# Edits to a minibinder against a PRELI/MSF1 domain

The target is a PRELI/MSF1 domain-containing protein from Digenea.

Target sequence: MSPVGITQTLGFTWDYVASLFWHRYPNPFSKHVLTEDVLERRILPNARLYTKRLLLKQGLGKFPVWLQRFLSGTRELVIEESIMDMREKRVEIVTRNIGSLGKYATVIEYCAYTPGTTVPPTTLITRSLFIESNLSSTIRSPLTYFLSHRYRSTAKASLSGYEYVCNLHNTRTIRTQTDSSMSSRSKVSETIKTAARSRGREIREFSSNARPRVVMADSGPLDRN

Starting binder: MTFVQEQIEIFKGYLDNNDDLSAKDYKFIIMILNDIKQEADEEDKKKVQKLFDRSVERLKALQ

The two are predicted to dock like this:
Amino acid sequence: MSPVGITQTLGFTWDYVASLFWHRYPNPFSKHVLTEDVLERRILPNARLYTKRLLLKQGLGKFPVWLQRFLSGTRELVIEESIMDMREKRVEIVTRNIGSLGKYATVIEYCAYTPGTTVPPTTLITRSLFIESNLSSTIRSPLTYFLSHRYRSTAKASLSGYEYVCNLHNTRTIRTQTDSSMSSRSKVSETIKTAARSRGREIREFSSNARPRVVMADSGPLDRN
Amino acid sequence: MTFVQEQIEIFKGYLDNNDDLSAKDYKFIIMILNDIKQEADEEDKKKVQKLFDRSVERLKALQ
């Protein structure tokens, strides 16, 4: 196992970045993320938000059908667990693949978003990648090199996607919003919630039979009524 | 040297020096080769295809 560490800077305050965390997908740089499903969400002590999600991602390239049966397809399942701490100004995220790629390698990412120390204020992103494999020792080094290289590209795309979303929602200096209710509210209100039962990423807890739906925050509180 | 060219040299070397890799090893090599083929130029695609075909033949021999 060979750890890879990356430090990135996002040119917005932590509070602004955190307010958009649940809206960071979709974006033009994240097309490989096909679906996101909340499996569990809880409030922990000291007002920390724990979220567990299942992501379906486009895997390594496409194969002929006969070969896909040997390789278990071209898509991968990933578990994402996160804790958002508004008091300590920290978002921590851990991901691991749990699908068919796990037969060959487990890729674990730890990521943290914290306030940067610069003026004007920024957000610091730290990423660590760990790779474990049950392939023969002969092939592990090329495996690790390949996956590490792909990961560096993925981390760069992730930063670009978040920058895109942050710039898009920073519209007071660039363009007029066409949704009048969005235009008349503060950015805090725009990012926090009017996404209740609409399409987007609705919050549900999977442990309760009384909560039959999940709303993704991605679409925001658009008036579809 | 491009990443694709590095991968070609790496996997050519491993295939040349190892005839007894497991079926699981060959399956993963095939996945990597298919992935890098997508970004290879036309000359390098031919080299990747040769390694791919070679890996598939070895995998079939293990079945």
């Amino acid at each position: 196992m060979s750890p890879v560490g990356i430090t990135q800077t996002l040119g917005f305050t932590w509070d602004y970045v955190a307010s958009l965390f649940w809206h960071r997908y979709p974006n033009p740089f994240s097309k490989h993320v096909l679906t996101e499903d909340v499996l569990e969400r809880r409030i922990l002590p000291n007002a920390r938000l724990y979220t567990k999600r299942l992501l379906l991602k486009q895997g390594l390239g496409k194969f002929p059908v006969w070969l896909q049966r040997f390789l278990s397809g071209t898509r991968e399942l990933v578990i994402e667990e996160s804790i958002m701490d508004m008091r300590e100004k920290r978002v921590e995220i851990v991901t691991r693949n749990i699908g068919s790629l796990g037969k060959y390698a487990t890729v674990i990412e730890y990521c943290a978003y914290t306030p940067g120390t610069t003026v004007p204020p920024t957000t610091l992103i730290t990423r660590s990648l760990f790779i474990e494999s049950n392939l023969s020792s002969t092939i592990r080094s090329p495996l690790t090199y390949f996956l590490s290289h792909r990961y560096r590209s993925t981390a760069k795309a992730s930063l670009s996607g978040y920058e895109y979303v942050c710039n898009l929602h920073n519209t007071r200096t660039i363009r007029t919003q066409t949704d009048s209710s969005m235009s008349s509210r503060s950015k805090v209100s725009e990012t926090i919630k009017t996404a209740a039962r609409s399409r987007g990423r609705e919050i549900r807890e999977f442990s309760s039979n009384a909560r039959p739906r999940v709303v993704m925050a991605d679409s925001g509180p658009l008036d579809r009524n | 040297m491009t990443f694709v060219q590095e991968q070609i040299e790496i996997f050519k070397g491993y295939l040349d020096n190892n005839d007894d890799l497991s079926a699981k090893d060959y399956k993963f090599i095939i996945m990597i080769l298919n992935d890098i083929k997508q970004e290879a130029d036309e000359e390098d695609k031919k080299k990747v295809q040769k390694l791919f075909d070679r890996s598939v033949e070895r995998l079939k021999a293990l079945q």

Every statement about binding rests on a prediction, with structures and outcomes alike computed rather than measured.

1. The edit Asp25→Ser falls in the binder's second helix, where the aspartate hydrogen-bonds to the side chain and backbone of target Ser136. The variant's predicted engagement with the target fades sharply. No reliable bound arrangement emerges. Serine is shorter and uncharged, and probably cannot replace the carboxylate as an anchor on this target loop.

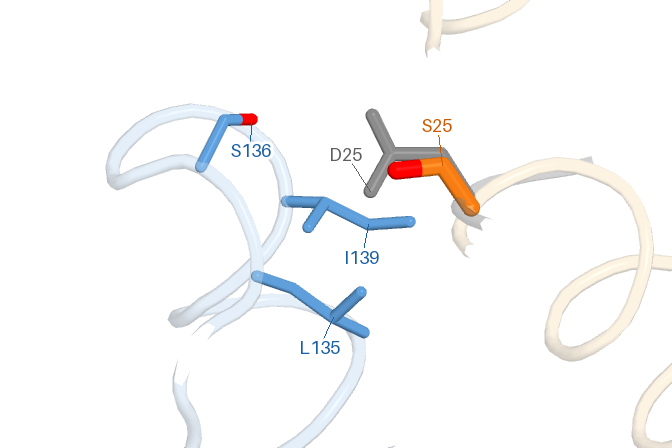
Asp25→Ser beside target Leu135, Ser136 and Ile139, with the old side chain gray, the new one orange and target residues blue. Here and below, any dashes link polar atoms that lie close in one sampled model; the description keeps to bonds found in a majority of the models.

2. Ile32→Asn, also in the second helix, replaces a side chain that rests against target Phe146. The variant is predicted to lose much of its affinity, and its position on the target becomes uncertain. A polar amide is probably a poor partner for the aromatic ring, since burying it sacrifices hydrogen bonds to water.

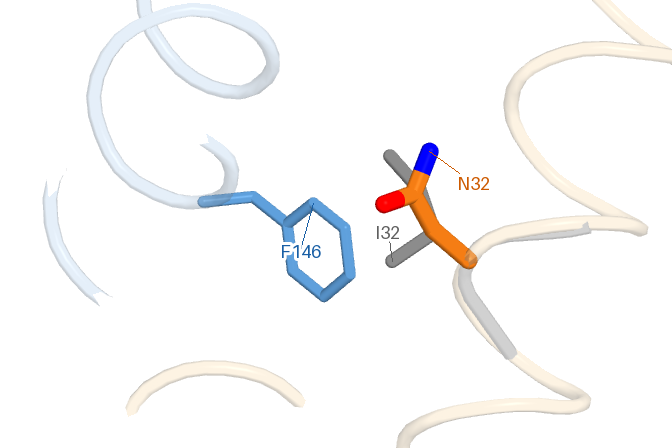
Ile32→Asn near target Phe146, overlaid on the earlier design's pose.

3. Phe11→Leu alters the first helix, where the ring lies against target Ile139 and Pro142. The predicted binding verdict: worsened. Leucine makes no consistent target contact, and binder Lys24 loses touch with target Leu135. The smaller side chain, though still hydrophobic, seems to lack the reach of the ring.

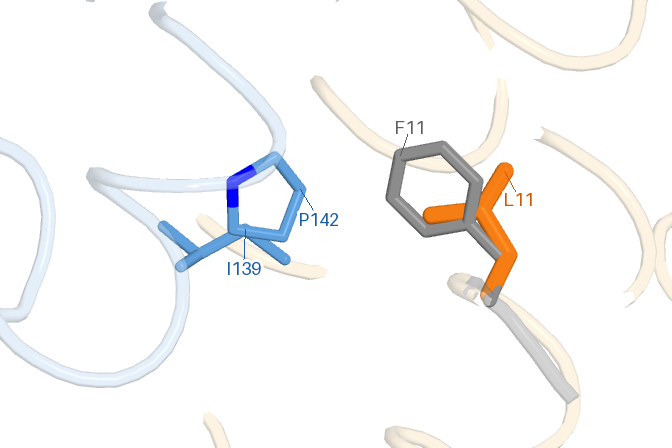
Phe11→Leu with target Ile139 and Pro142.

4. Glu6→Leu removes a first-helix carboxylate that hydrogen-bonds to target Tyr145. After this edit, the computed affinity is far lower, and the binder cannot be placed with confidence. Leucine offers nothing to the tyrosine hydroxyl, which suggests that this spot needs a hydrogen-bond acceptor.

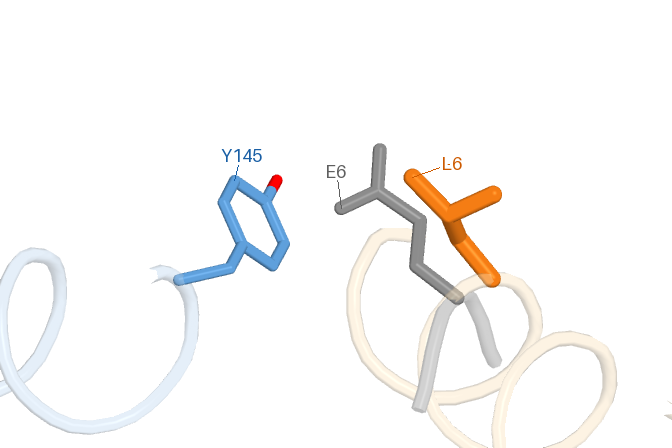
Glu6→Leu near target Tyr145, overlaid on the earlier design's pose.

5. Lys27→Glu reverses the charge of a second-helix residue lying against target Phe70, Leu71 and Tyr104. Predicted binding is enhanced by it. Glutamate retains that packing and adds a salt bridge to target Lys103 and a hydrogen bond to Tyr104. Facing a lysine with a negative charge plausibly outweighs the losses elsewhere: binder Lys24 leaves target Leu135, and binder Asn34 gives up its hydrogen bond to the target's Lys62 backbone. This variant becomes the running best.

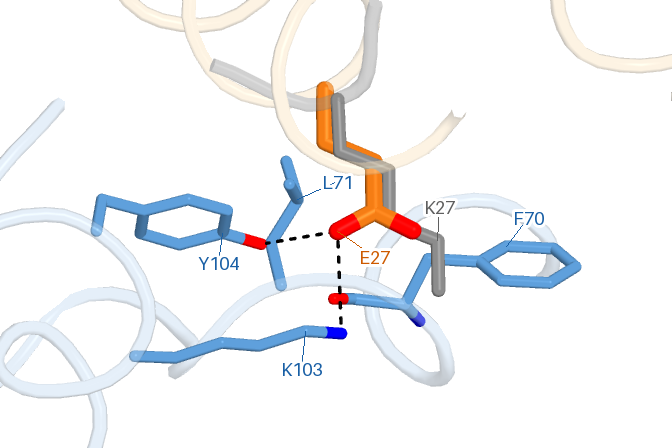
Lys27→Glu among target Phe70, Leu71, Lys103 and Tyr104.

6. Glu27→Val puts a small, branched hydrocarbon in place of the glutamate that pairs with target Lys103 and Tyr104. Modelled affinity following the edit turns out lower. Valine touches target Phe70 and Tyr104 but misses Leu71 and makes no polar bonds, the likely cause of the decline. Elsewhere, binder Ile30 meets target Phe63, while binder Tyr14 parts from target Ile139. Glu27 stays.

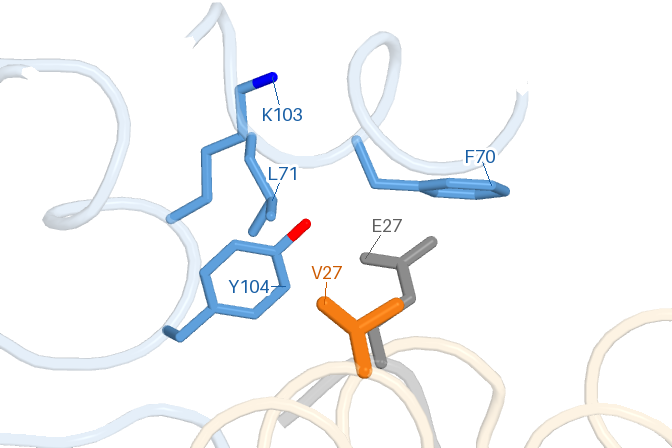
Glu27→Val among target Phe70, Leu71, Lys103 and Tyr104.

7. Lys24→Arg lies early in the second helix, where the lysine now rests against target Lys103 and Tyr104. The variant's predicted engagement remains about steady. Arginine keeps only the Tyr104 contact, so one long, positive side chain apparently serves as well as the other. The running best retains lysine.

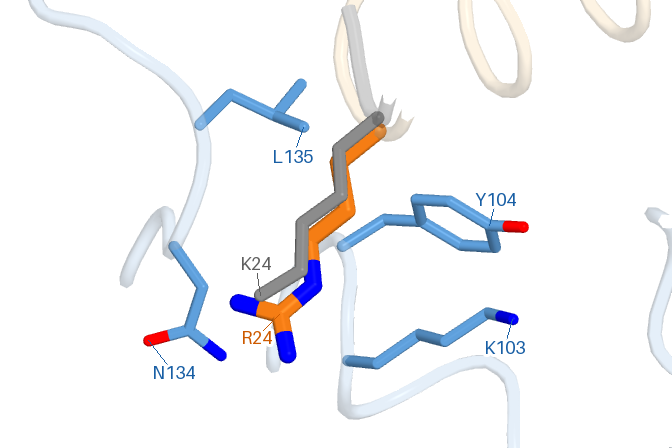
Lys24→Arg near target Lys103, Tyr104, Asn134 and Leu135.

8. Glu27→Asp shortens by one methylene the side chain that reaches target Phe70, Leu71, Lys103 and Tyr104. The variant is expected to lose affinity heavily. Aspartate still touches Leu71 and Tyr104, but the salt bridge, hydrogen bond and Phe70 contact vanish. Binder Met31 also loses target Leu101, and binder Lys60 loses target Trp66. The charge seems useful only with enough reach, and an unpaired carboxylate among nonpolar residues may explain why the drop exceeds that with valine.

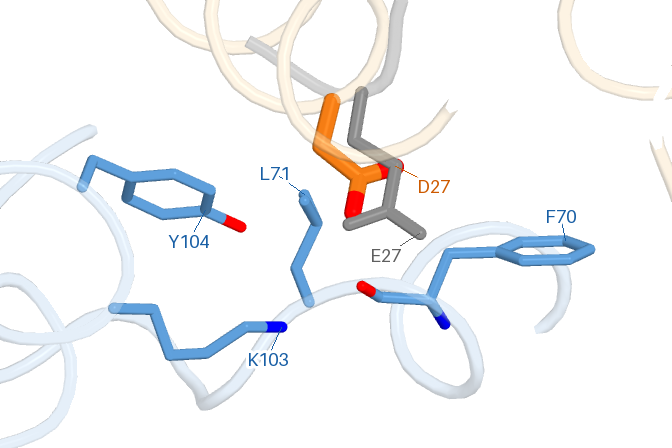
Glu27→Asp among target Phe70, Leu71, Lys103 and Tyr104.

9. Asp35→Glu lengthens a second-helix residue that touches target Leu60 and Phe146 and forms a salt bridge with Arg150. The computed verdict on binding: worsened. Glutamate preserves the bridge and the Phe146 contact but loses Leu60. Here the shorter acid appears to fit better, pairing with the arginine while staying close to both hydrophobic neighbours.

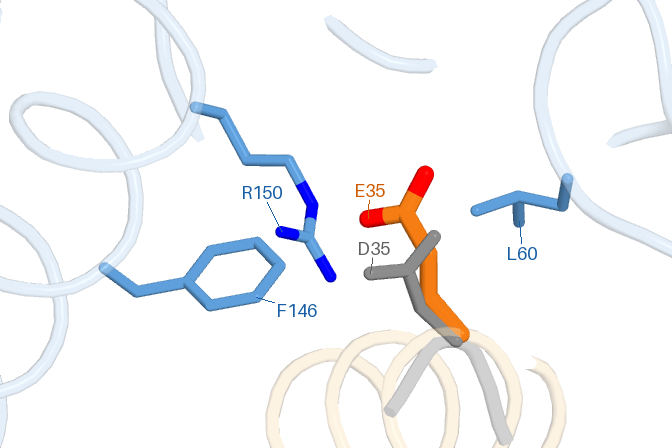
Asp35→Glu with target Leu60, Phe146 and Arg150.

10. Asn18→His sits in the loop between the binder's first two helices, where asparagine only grazes target Thr138. After the edit, the predicted affinity is higher. Histidine settles against Thr138, and binder Asp25 gains contact with target Ile139 as binder Phe11 loses it. The flat ring probably covers the threonine more fully than the amide does. His18 joins Glu27 in the running best.

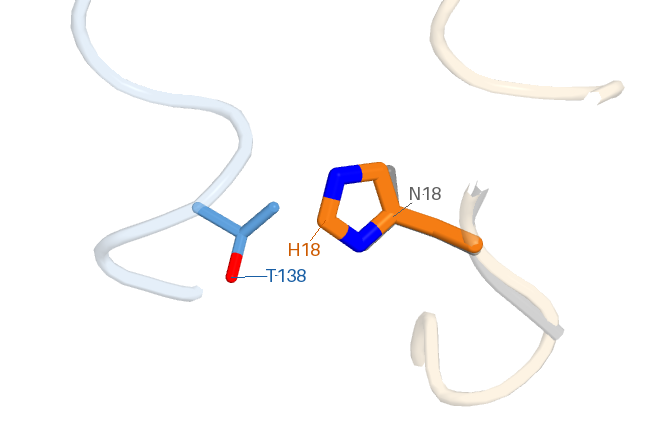
Asn18→His beside target Thr138.

11. Phe28→Ser removes a second-helix ring nestled among target Tyr104, Leu135 and Leu143. Modelled binding is greatly diminished by it, and no dependable complex is obtained. A small polar side chain would leave this hydrophobic patch uncovered, which suggests that the ring is a principal anchor.

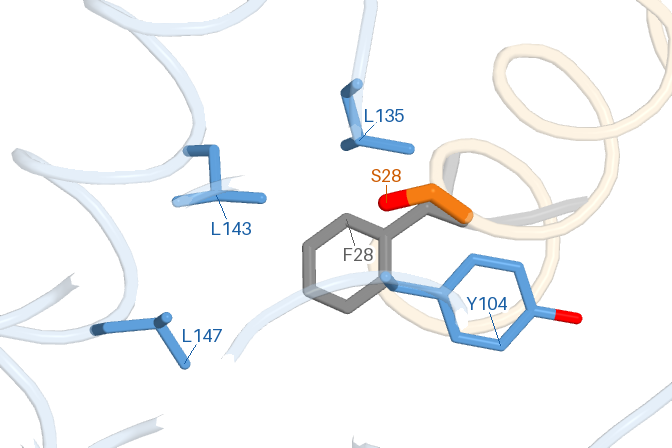
Phe28→Ser near target Tyr104, Leu135, Leu143 and Leu147, overlaid on the earlier design's pose.

12. Lys60→Glu reverses a charge in the binder's third helix, where the lysine leans on target Trp66. Predicted affinity turns out essentially unchanged. Glutamate touches target Phe70 instead and forms no salt bridge, so the sign of the charge seems to matter little here. Lys60 is retained.

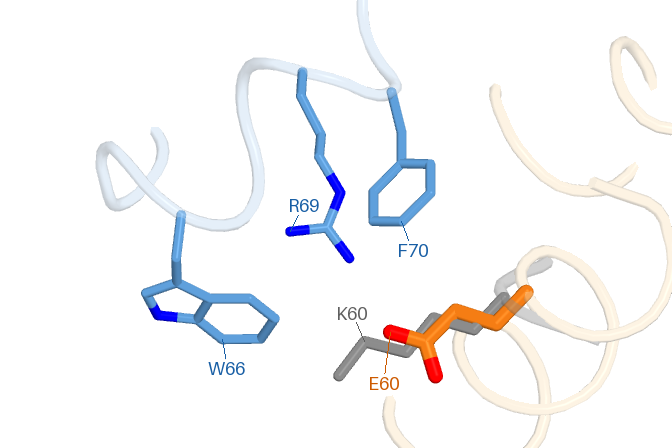
Lys60→Glu near target Trp66, Arg69 and Phe70.

13. Glu39→Trp replaces a second-helix acid that forms a salt bridge with target Arg150. The variant's engagement with the target is predicted to fade steeply. Tryptophan scarcely meets the arginine, and binder Phe3 loses its own contact with that residue, although binder Phe11 regains target Ile139. An indole can stack on arginine, but here it apparently supplies nothing to replace the charge pair.

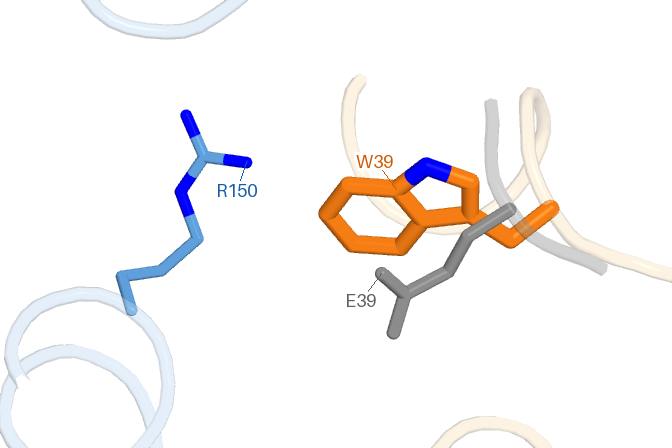
Glu39→Trp beside target Arg150.

14. Lys24→Ile substitutes a branched, uncharged side chain for the second-helix lysine lying against target Lys103 and Tyr104. The variant loses predicted affinity. Isoleucine touches only Tyr104, but so does arginine at no evident cost, so the contacts do not explain the result. Length, flexibility or positive charge may be what matters.

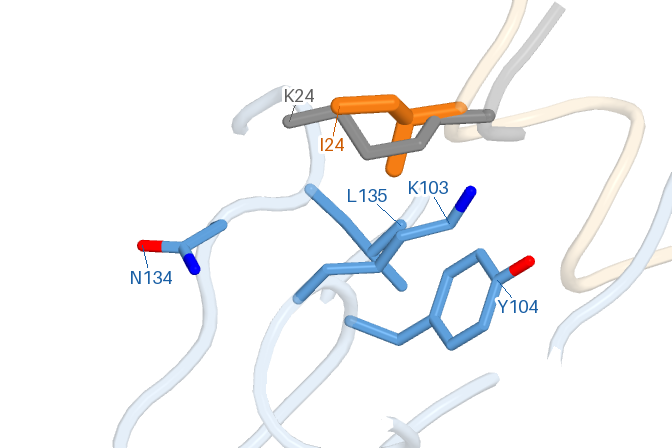
Lys24→Ile near target Lys103, Tyr104, Asn134 and Leu135.

15. Ile32→Phe enlarges the second-helix side chain that meets target Phe146. The predicted binding verdict: much worsened. The binder has no well-defined placement on the target, possibly because the ring crowds a space that isoleucine already fills. Taken with the asparagine variant, this suggests that the site selects for shape as well as hydrophobicity.

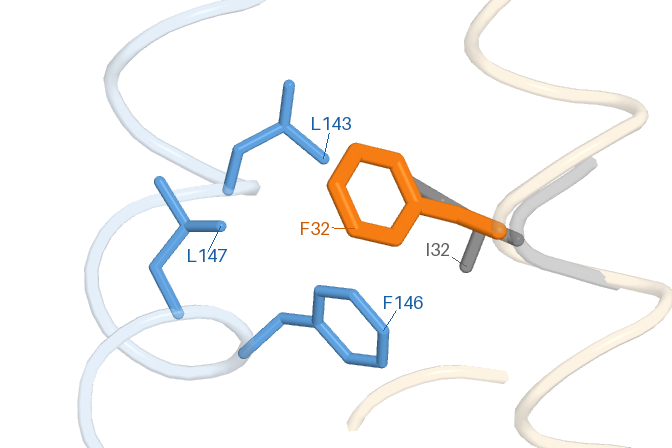
Ile32→Phe near target Leu143, Phe146 and Leu147.

16. Lys60→Phe places an aromatic ring in the third helix, where lysine touches target Trp66. After the edit, the computed affinity is about the same. Phenylalanine contacts both Trp66 and Phe70 of the target, yet the added packing brings no clear benefit. With positive, negative and aromatic residues all tolerated, this position probably contributes little, and the lysine stays.

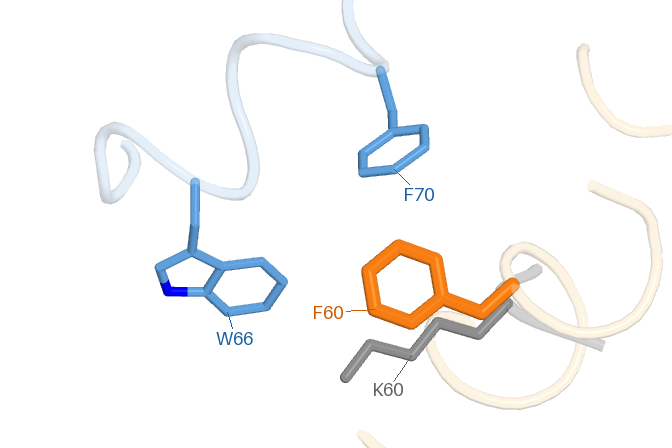
Lys60→Phe with target Trp66 and Phe70.

The best design overall is variant 10, which carries Lys27→Glu and Asn18→His. It is predicted to bind far better than the starting binder, and its interface is modelled with confidence.

Final binder: MTFVQEQIEIFKGYLDNHDDLSAKDYEFIIMILNDIKQEADEEDKKKVQKLFDRSVERLKALQ

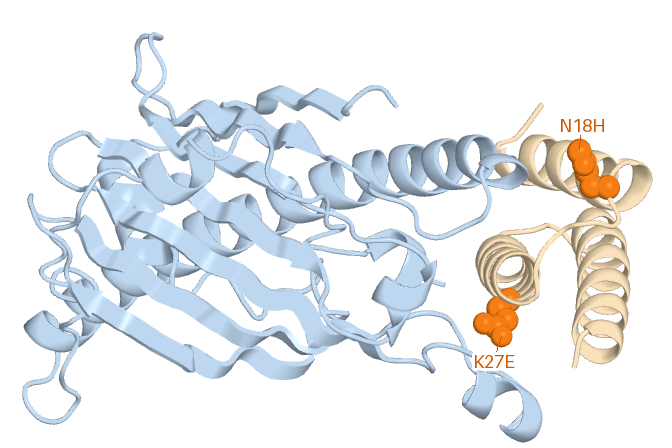
The whole final complex, with the target pale blue, the binder pale orange and the side chains that differ from the start as orange spheres.

Against this target, the predictions favor a closely fitted hydrophobic centre, carried mainly by the binder's second helix. Binder position 28 calls for a large nonpolar group such as phenylalanine against target Tyr104, Leu135 and Leu143. Position 32 prefers isoleucine against target Phe146, and position 11 prefers phenylalanine to leucine beside target Pro142. In the binder's loop, histidine at 18 is favored for covering target Thr138.

Around that centre, the predictions favor acidic side chains of particular lengths: binder Glu6 for target Tyr145, Asp25 for Ser136, Glu27 for Lys103 and Tyr104, and Asp35 and Glu39 for Arg150. Binder position 24 takes lysine or arginine better than isoleucine, while position 60 accepts varied chemistry. The edits to avoid are those that remove these acids, exchange aspartate and glutamate at 27 or 35, shrink the aromatic anchors, or make position 32 polar or bulkier.